# Fitting an Antibody to a Monooxygenase Surface

The site on this actinomycete monooxygenase posed a problem of mixed chemistry. Its strands and loops set charged side chains and exposed backbone beside small nonpolar patches. A binder had to cover that surface while compensating the polar groups for the water they lost.

We will follow a ranked series of antibody Fv variants, in which a script made each edit on the baseline, the best design up to that point. All structures and binding effects were computed, and confirming them would take experiments.

The target sequence: MAEIPIPSREFRRVLGGFASGVTVITAMVDGVPVGMTCQSFFSLSLDPPLVAFSPSRRSASYPLIRQSGSFCVNILEASQQALCEQFSRTGTDKWKGVSWTTGVTGSPLLEGALASIDCRLDQELETGDHYLTIGRVVELDAVEGREPLLFFNGGYERLCSTAA

The starting Fv: VH: QVQLVQSGAEVKKPGSSVKVSCKASGYTFTRDYIHWVRQAPGQGLEWMGIINPFNGNIYYNQRFKGRVTITADESTSTAYMELSSLRSEDTAVYYCARNNVDEGITDYWGQGTLVTVSS VL: DIVMTQTPLSLSVTPGQPASISCRSSQSLLGNLAIKRLHWYLQKPGQSPQLLIYKASNRASGVPDRFSGSGSGTDFTLKISRVEAEDVGVYYCMQLLPNQTTFGQGTKLEIK

Predicted complex (target, then binder):
Amino acid sequence: MAEIPIPSREFRRVLGGFASGVTVITAMVDGVPVGMTCQSFFSLSLDPPLVAFSPSRRSASYPLIRQSGSFCVNILEASQQALCEQFSRTGTDKWKGVSWTTGVTGSPLLEGALASIDCRLDQELETGDHYLTIGRVVELDAVEGREPLLFFNGGYERLCSTAA
Amino acid sequence: QVQLVQSGAEVKKPGSSVKVSCKASGYTFTRDYIHWVRQAPGQGLEWMGIINPFNGNIYYNQRFKGRVTITADESTSTAYMELSSLRSEDTAVYYCARNNVDEGITDYWGQGTLVTVSS
Amino acid sequence: DIVMTQTPLSLSVTPGQPASISCRSSQSLLGNLAIKRLHWYLQKPGQSPQLLIYKASNRASGVPDRFSGSGSGTDFTLKISRVEAEDVGVYYCMQLLPNQTTFGQGTKLEIK
């Protein structure tokens, strides 16, 4: 029996209803910072502390992150939409005007982010047209009072503020 | 048990180079970084640089940039630091130290290598 | 560049008395990173440095409970509740950044 395909447009339409934060995955390769915007991030385990993200197999950036053997997950803050878009582009200098400090794995921790999760690459699985990349967390931090940049139905959103 | 064993003391003339080795054992060499740190007689500790043996990433203290070369050989689990254009103020004990990435600490140090620069 | 400043640079203590060493960073790191990156080392005479306190307040394996560390932001303190003869040596604070690791100048502790 042949499988009946789900149209890509319908798949994206339905899954776009699942609101999420936005991350930039960063690493250091041969002294050069690399990074990619990633929405498909989630917590995986408390003990051991594991997180996961799902890069496309077509990503030009992910092979460099794999080569590094470590990475930081930078959870973006509500005002960082431009930074998100900058790291989502191809064929540009993604790092122009970007400030960061170095995490314990050597991975860049982006300034202004809501949180940083510094990881050693633990496992990688091939899953259809994406990988499932598992990181073992070695250091993490979050800044109190910062709010997330959100993604919903193909657009950027923010938390609703409580009016005074 | 983690060990870092360094090469023996050296006496060098000004303008020459020295290459100090640091052989690591008791852990997977490529999982952690190696620092190089020096200490002139009667003085404090001075960081020289670090190497990640897994991917070859290196950071140098700018004070030494252009004179220091740090390398690692995975097949022998050995890191090297080479300092060129030696001066009398480079007389120091040179240490390697393991940066334990998973724990976020520098936990083990080599025994030190005395380099004496004199005419 | 980050500068780590220790005070005092020399300390002479009667056995059994307390000692306190201060370490100040010229720049603050974001969030709780300063605490996670600040470590203390003891270098006994003729020996390599050895880890004493890590991440501002945690004692390394085998370190007696008379040693304690505290602090946050730019200001950190190492305390010895009762100094013993084996505590002599030079104490260093270190800020661990893989791309820019920095040591304090050292504090020499001697017995009176």

Residues are numbered sequentially along each chain, without an antibody numbering scheme.

## Trial 1: Heavy-chain Tyr33Phe

We begin in CDR-H1, where Tyr33Phe removed the hydroxyl from a tyrosine that hydrogen-bonded to the backbone of target Thr105. Predicted affinity increased greatly, and this variant became the baseline.

The phenylalanine rested against Thr105, and light-chain Asn32 gained a hydrogen bond to target Asp141. Why might giving up a bond help? A hydroxyl must shed water to enter an interface, and this one probably did not recover that cost.

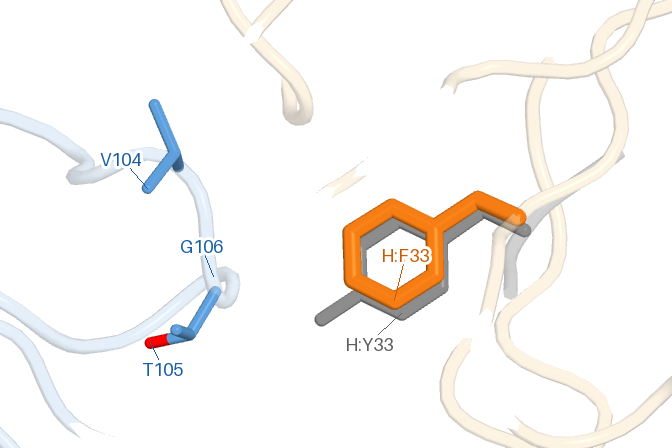
Heavy-chain Tyr33Phe, with the old side chain in gray, the new one in orange, and target Val104, Thr105 and Gly106 in blue. The close-ups each come from a single predicted structure, whose polar contacts are dashed; a bond that most other predictions lack is treated as absent in the text.

## Trial 2: Heavy-chain Gly104Leu

In CDR-H3, Gly104Leu replaced a glycine that only grazed target Val104. The variant ranked far worse and was dropped.

No reliable binding pose emerged. There may have been no room for leucine, or the loop may have needed a backbone shape that glycine adopts easily.

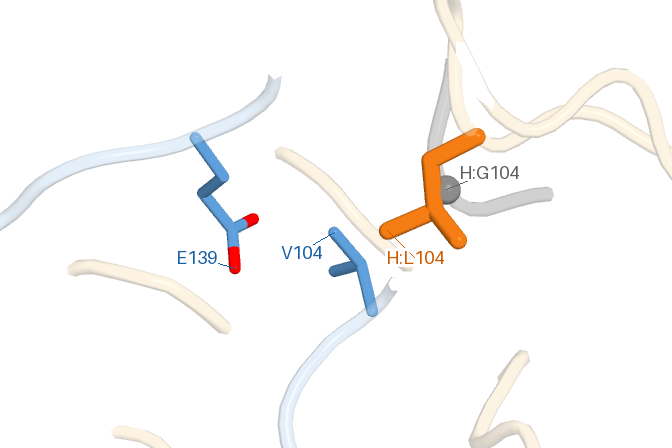
Heavy-chain Gly104Leu with target Val104 and Glu139.

## Trial 3: Heavy-chain Tyr59Asn

Tyr59Asn shrank a CDR-H2 residue that lightly touched target Met28 and Gly106. The edit was predicted to be tolerated but offered no clear gain, so the baseline stood.

Asparagine made no lasting target contact, and light-chain Asn32 lost its hydrogen bond to target Asp141. The ring apparently contributed little in this background.

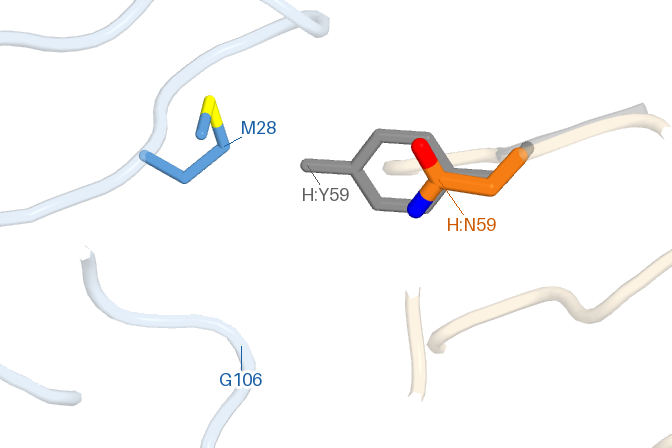
Heavy-chain Tyr59Asn with target Met28 and Gly106.

## Trial 4: Light-chain Asn32Glu

Over in CDR-L1, Asn32Glu changed the asparagine that hydrogen-bonded to target Asp141. The predicted effect was negative, and asparagine stayed.

Glutamate hardly engaged Asp141. Light-chain Leu33 shifted from target Leu109 to Asp141, while light-chain Leu30 left target Glu111. Placing one carboxylate near another plausibly pushed the loop out of position.

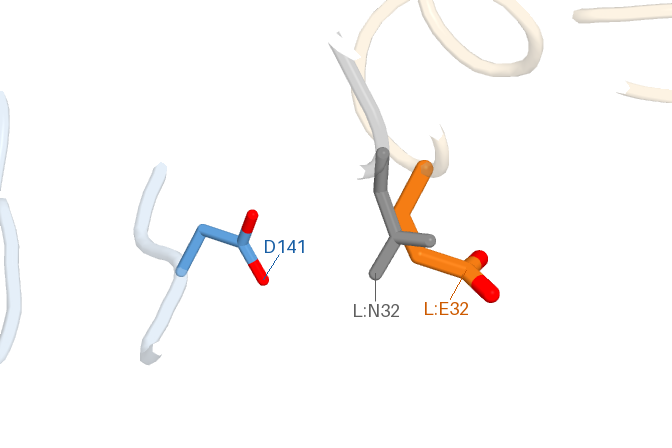
Light-chain Asn32Glu beside target Asp141.

## Trial 5: Heavy-chain Asp32Tyr

Asp32Tyr put an aromatic ring where a CDR-H1 aspartate formed a salt bridge with target Arg120. This variant was expected to be a much weaker binder and was set aside.

The antibody could not be placed with confidence. Either the lost charge or the added bulk could have been responsible, and this edit did not separate them.

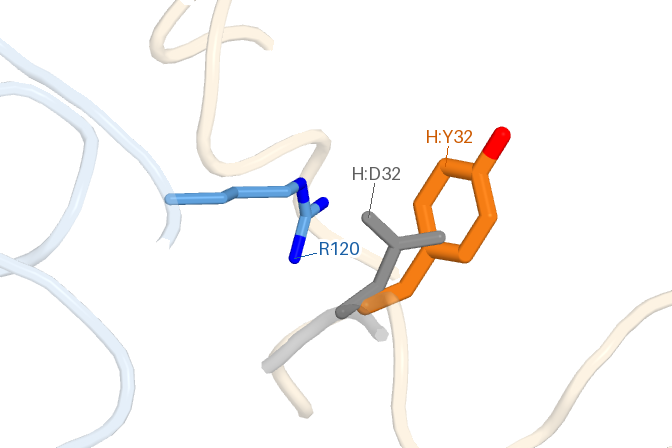
Heavy-chain Asp32Tyr, laid onto the baseline pose, with target Arg120.

## Trial 6: Heavy-chain Asn57Thr

Asn57Thr shortened a CDR-H2 residue that hydrogen-bonded to the backbone of target Met28 and Asp30. Predicted affinity was essentially unchanged, and the baseline kept asparagine.

Threonine held the bond to Asp30 but lost the one to Met28. A compact polar side chain that still reached the backbone seemed sufficient.

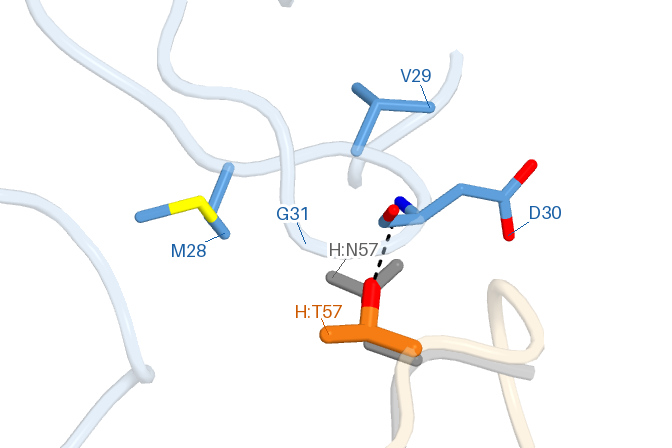
Heavy-chain Asn57Thr with target Met28, Val29, Asp30 and Gly31.

## Trial 7: Heavy-chain Asp102Phe

CDR-H3 also formed a salt bridge with target Arg120, and Asp102Phe replaced the aspartate that made it. The edit was predicted to be severely damaging and was not kept.

There was no trustworthy pose to inspect. Presumably a bulky, neutral ring was a poor substitute for a carboxylate facing the positive arginine.

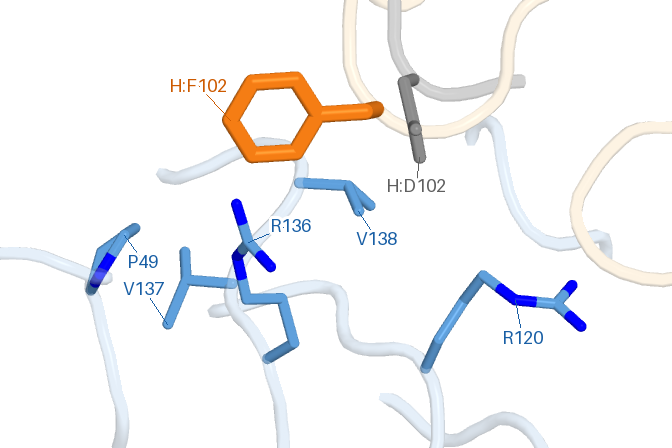
Heavy-chain Asp102Phe with target Pro49, Arg120, Arg136, Val137 and Val138.

## Trial 8: Heavy-chain Asp102Trp

Asp102Trp exchanged the same partner of target Arg120 for tryptophan. Predicted affinity decreased sharply, so aspartate remained.

Again the pose was uncertain. An indole can stack against arginine, yet neither aromatic replacement served here, which suggested a need for negative charge, small size or both.

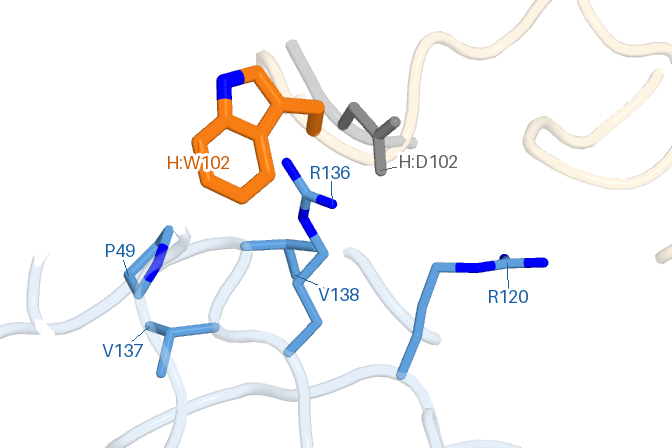
Heavy-chain Asp102Trp with target Pro49, Arg120, Arg136, Val137 and Val138.

## Trial 9: Light-chain Leu30Ile

Leu30Ile moved the branch point of a CDR-L1 side chain lying against target Glu111. The variant ranked about the same, leaving the baseline in place.

Isoleucine also lay against Glu111, so this contact appeared indifferent to the difference between the isomers.

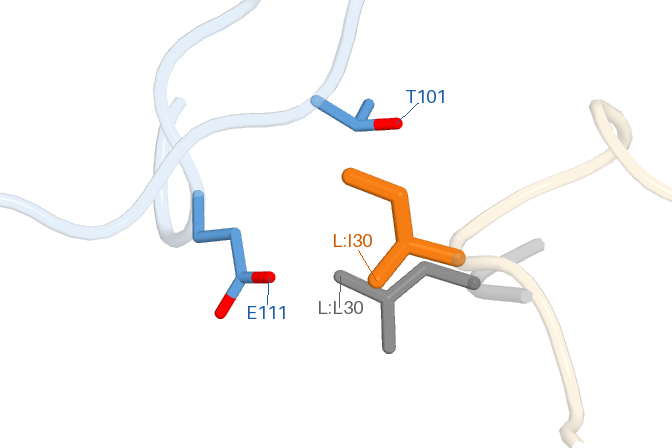
Light-chain Leu30Ile with target Thr101 and Glu111.

## Trial 10: Light-chain Pro98Met

In CDR-L3, Pro98Met replaced a proline nestled against target Thr102 and Val104. The predicted effect was positive, and methionine joined heavy-chain Phe33 in the baseline.

Methionine contacted target Thr102 and Gly106, and its backbone hydrogen-bonded to Thr102. Proline lacks an amide hydrogen and constrains the backbone, so replacing it may have allowed that bond. Elsewhere, heavy-chain Asn57 gained packing against target Met28 and a bond to the backbone of target Gly31. Notice that the ranking improved even though heavy-chain Asp32 lost its salt bridge to target Arg120.

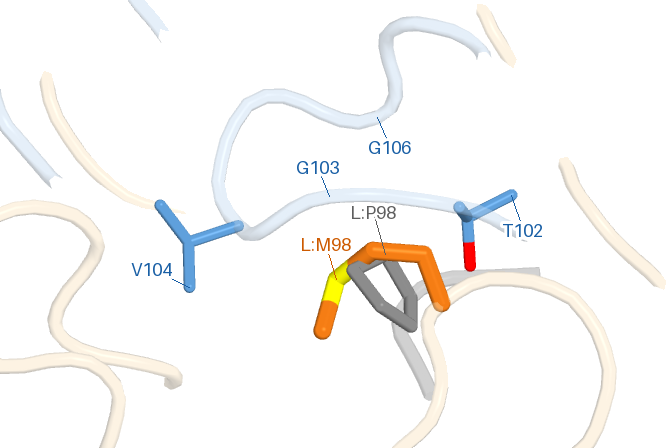
Light-chain Pro98Met with target Thr102, Gly103, Val104 and Gly106.

## Trial 11: Heavy-chain Arg31Tyr

Arg31Tyr changed a CDR-H1 arginine that leaned on target Arg120, bringing like charges close, and hydrogen-bonded to it through its own backbone. The variant ranked worse and was discarded.

Tyrosine retained the backbone bond but lost the packing. Heavy-chain Asp32 and Asp102 gained salt bridges to target Arg120 and Arg136, respectively. Arginines can stack despite their charge, and that packing may have been worth more than the apparently tidier electrostatics.

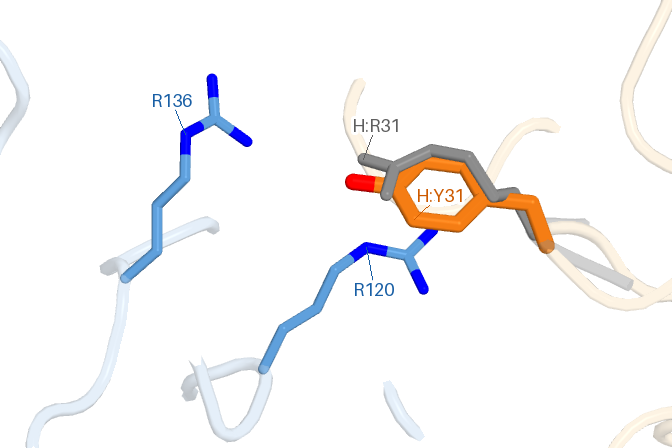
Heavy-chain Arg31Tyr with target Arg120 and Arg136.

## Trial 12: Light-chain Leu96Phe

Leu96Phe enlarged a CDR-L3 residue with no persistent target contact. The predicted effect was strongly negative, and leucine stayed.

The ring merely brushed target Val104, while light-chain Asn99 lost its hydrogen bond and packing with target Thr102. Light-chain Arg37 gained a bond to that threonine's backbone, and heavy-chain Asp32 regained its salt bridge. The added bulk probably distorted the loop, a reminder that residues can shape an interface without touching the target.

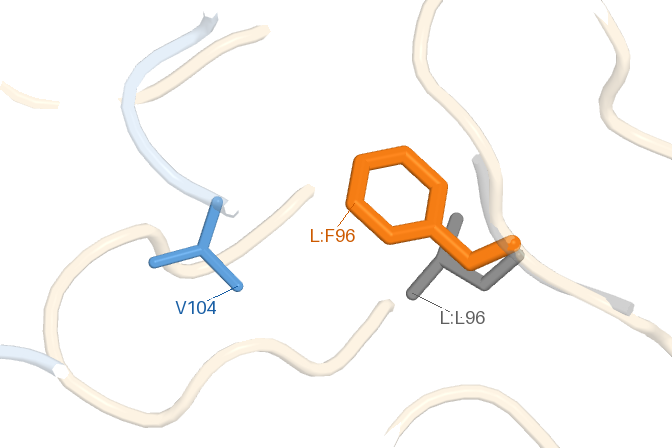
Light-chain Leu96Phe beside target Val104.

## Trial 13: Heavy-chain Phe33Tyr

Phe33Tyr returned the hydroxyl to the ring resting on target Thr105. The variant was expected to be a far weaker binder, so phenylalanine was retained.

Tyrosine both packed against Thr105 and bonded to its backbone, and the heavy-chain Asp32 salt bridge returned. Those contacts did not explain the result, but it agreed with the first trial: burying this hydroxyl seemed costly.

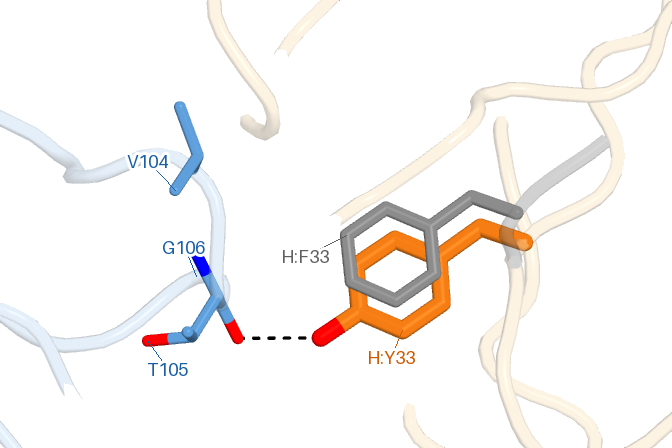
Heavy-chain Phe33Tyr with target Val104, Thr105 and Gly106.

## Trial 14: Heavy-chain Asn57Arg

Asn57Arg replaced an asparagine that by now touched target Met28 and hydrogen-bonded to the backbone of Met28, Asp30 and Gly31. Predicted affinity decreased steeply, and the baseline held.

No dependable pose was found. Although target Asp30 offered an opposite charge, arginine was probably too long to fit so close to the backbone.

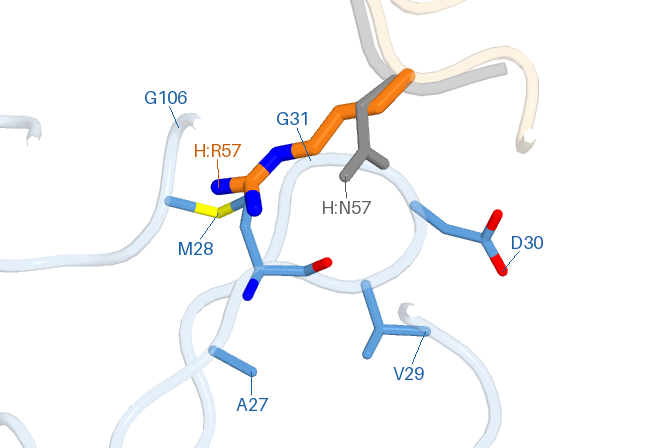
Heavy-chain Asn57Arg, laid onto the baseline pose, with target Ala27 through Gly31 and Gly106.

## Trial 15: Heavy-chain Asn57Leu

Asn57Leu swapped that same backbone-binding amide for a nonpolar side chain of similar shape. The edit was predicted to be damaging and was left out.

Leucine still touched target Met28 but made none of the hydrogen bonds, while heavy-chain Asp32 recovered its salt bridge. Together with threonine and arginine, this pointed to a position suited to small, polar residues.

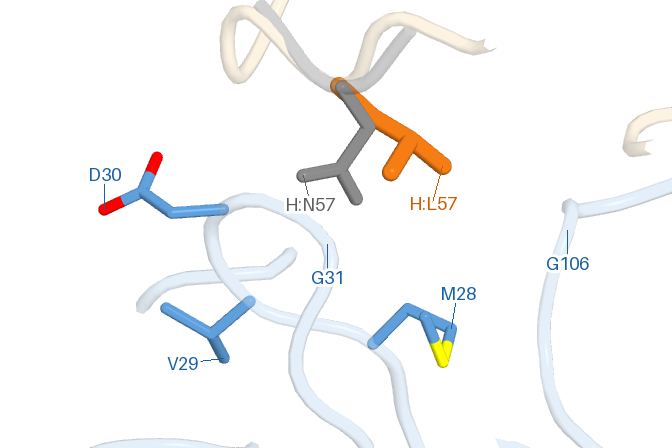
Heavy-chain Asn57Leu with target Met28 through Gly31 and Gly106.

## Trial 16: Heavy-chain Asn55Lys

Nearby in CDR-H2, Asn55Lys altered a residue hydrogen-bonded to the backbone of target Ser68. The variant ranked worse and was not carried forward.

Lysine lay against target Gln67 instead, and heavy-chain Phe54 lost contact with target Gly69. The long, flexible chain likely could not position the loop as the short amide had.

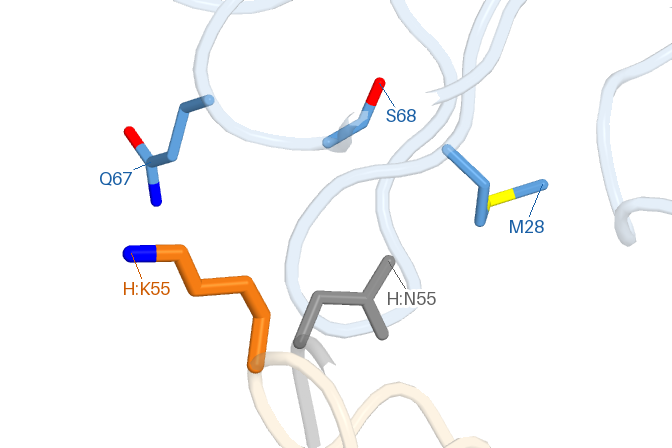
Heavy-chain Asn55Lys with target Met28, Gln67 and Ser68.

## Trial 17: Light-chain Leu30Pro

Leu30Pro replaced the CDR-L1 leucine that contacted target Glu111. The edit was predicted to be advantageous and entered the baseline.

Proline only skimmed target Asp141 and Val143, but light-chain Leu33 gained packing against Asp141. Since isoleucine had changed little, the benefit plausibly came from proline restraining the loop in a useful shape.

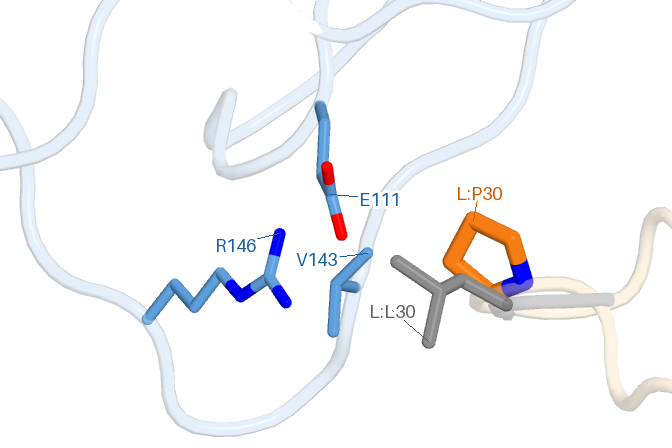
Light-chain Leu30Pro with target Glu111, Val143 and Arg146.

## Heavy-chain Tyr33Phe with light-chain Pro98Met and Leu30Pro

The best design carried these three edits. It ranked far better than the start, and its interface was predicted with confidence.

The final Fv: VH: QVQLVQSGAEVKKPGSSVKVSCKASGYTFTRDFIHWVRQAPGQGLEWMGIINPFNGNIYYNQRFKGRVTITADESTSTAYMELSSLRSEDTAVYYCARNNVDEGITDYWGQGTLVTVSS VL: DIVMTQTPLSLSVTPGQPASISCRSSQSLPGNLAIKRLHWYLQKPGQSPQLLIYKASNRASGVPDRFSGSGSGTDFTLKISRVEAEDVGVYYCMQLLMNQTTFGQGTKLEIK

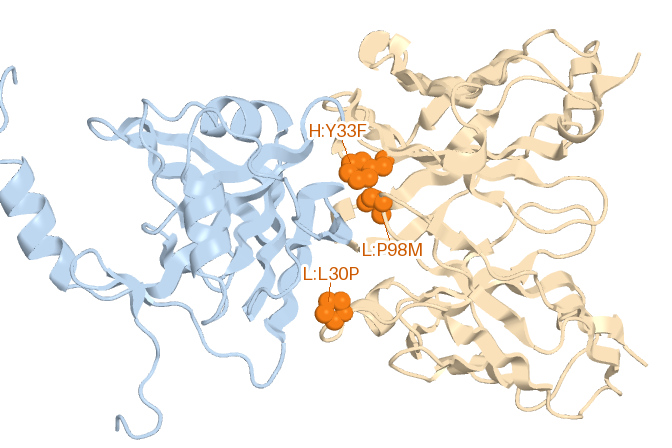
The whole final complex, with the target in pale blue, the binder in pale orange, and side chains that differ from the start as orange spheres.

So what did this target want from a binder? Along the target stretch from Thr102 to Gly106, the predictions favored nonpolar packing from heavy-chain Phe33 and light-chain Met98, with hydrogen bonds from the Met98 backbone and light-chain Asn99. Heavy-chain Val101 and Tyr59 also covered this stretch in the final model, although Tyr59 had earlier been replaceable.

Around target Arg120, they favored aspartate at heavy-chain positions 102 and 32 and arginine at heavy-chain position 31 over every aromatic tried, even though the Asp32 salt bridge came and went. Against exposed target backbone, they preferred short polar residues: asparagine at heavy-chain 55, and asparagine or threonine at heavy-chain 57. In CDR-L1, they favored Pro30 and a neutral Asn32 facing target Asp141. Light-chain Lys36 and Arg37 paired with target Asp141 and Glu139, respectively, though neither was varied.

The predictions argued against a hydroxyl on heavy-chain Phe33, an acid facing target Asp141, long basic side chains at heavy-chain 55 or 57, a nonpolar one at 57, and added bulk at heavy-chain Gly104 or light-chain Leu96.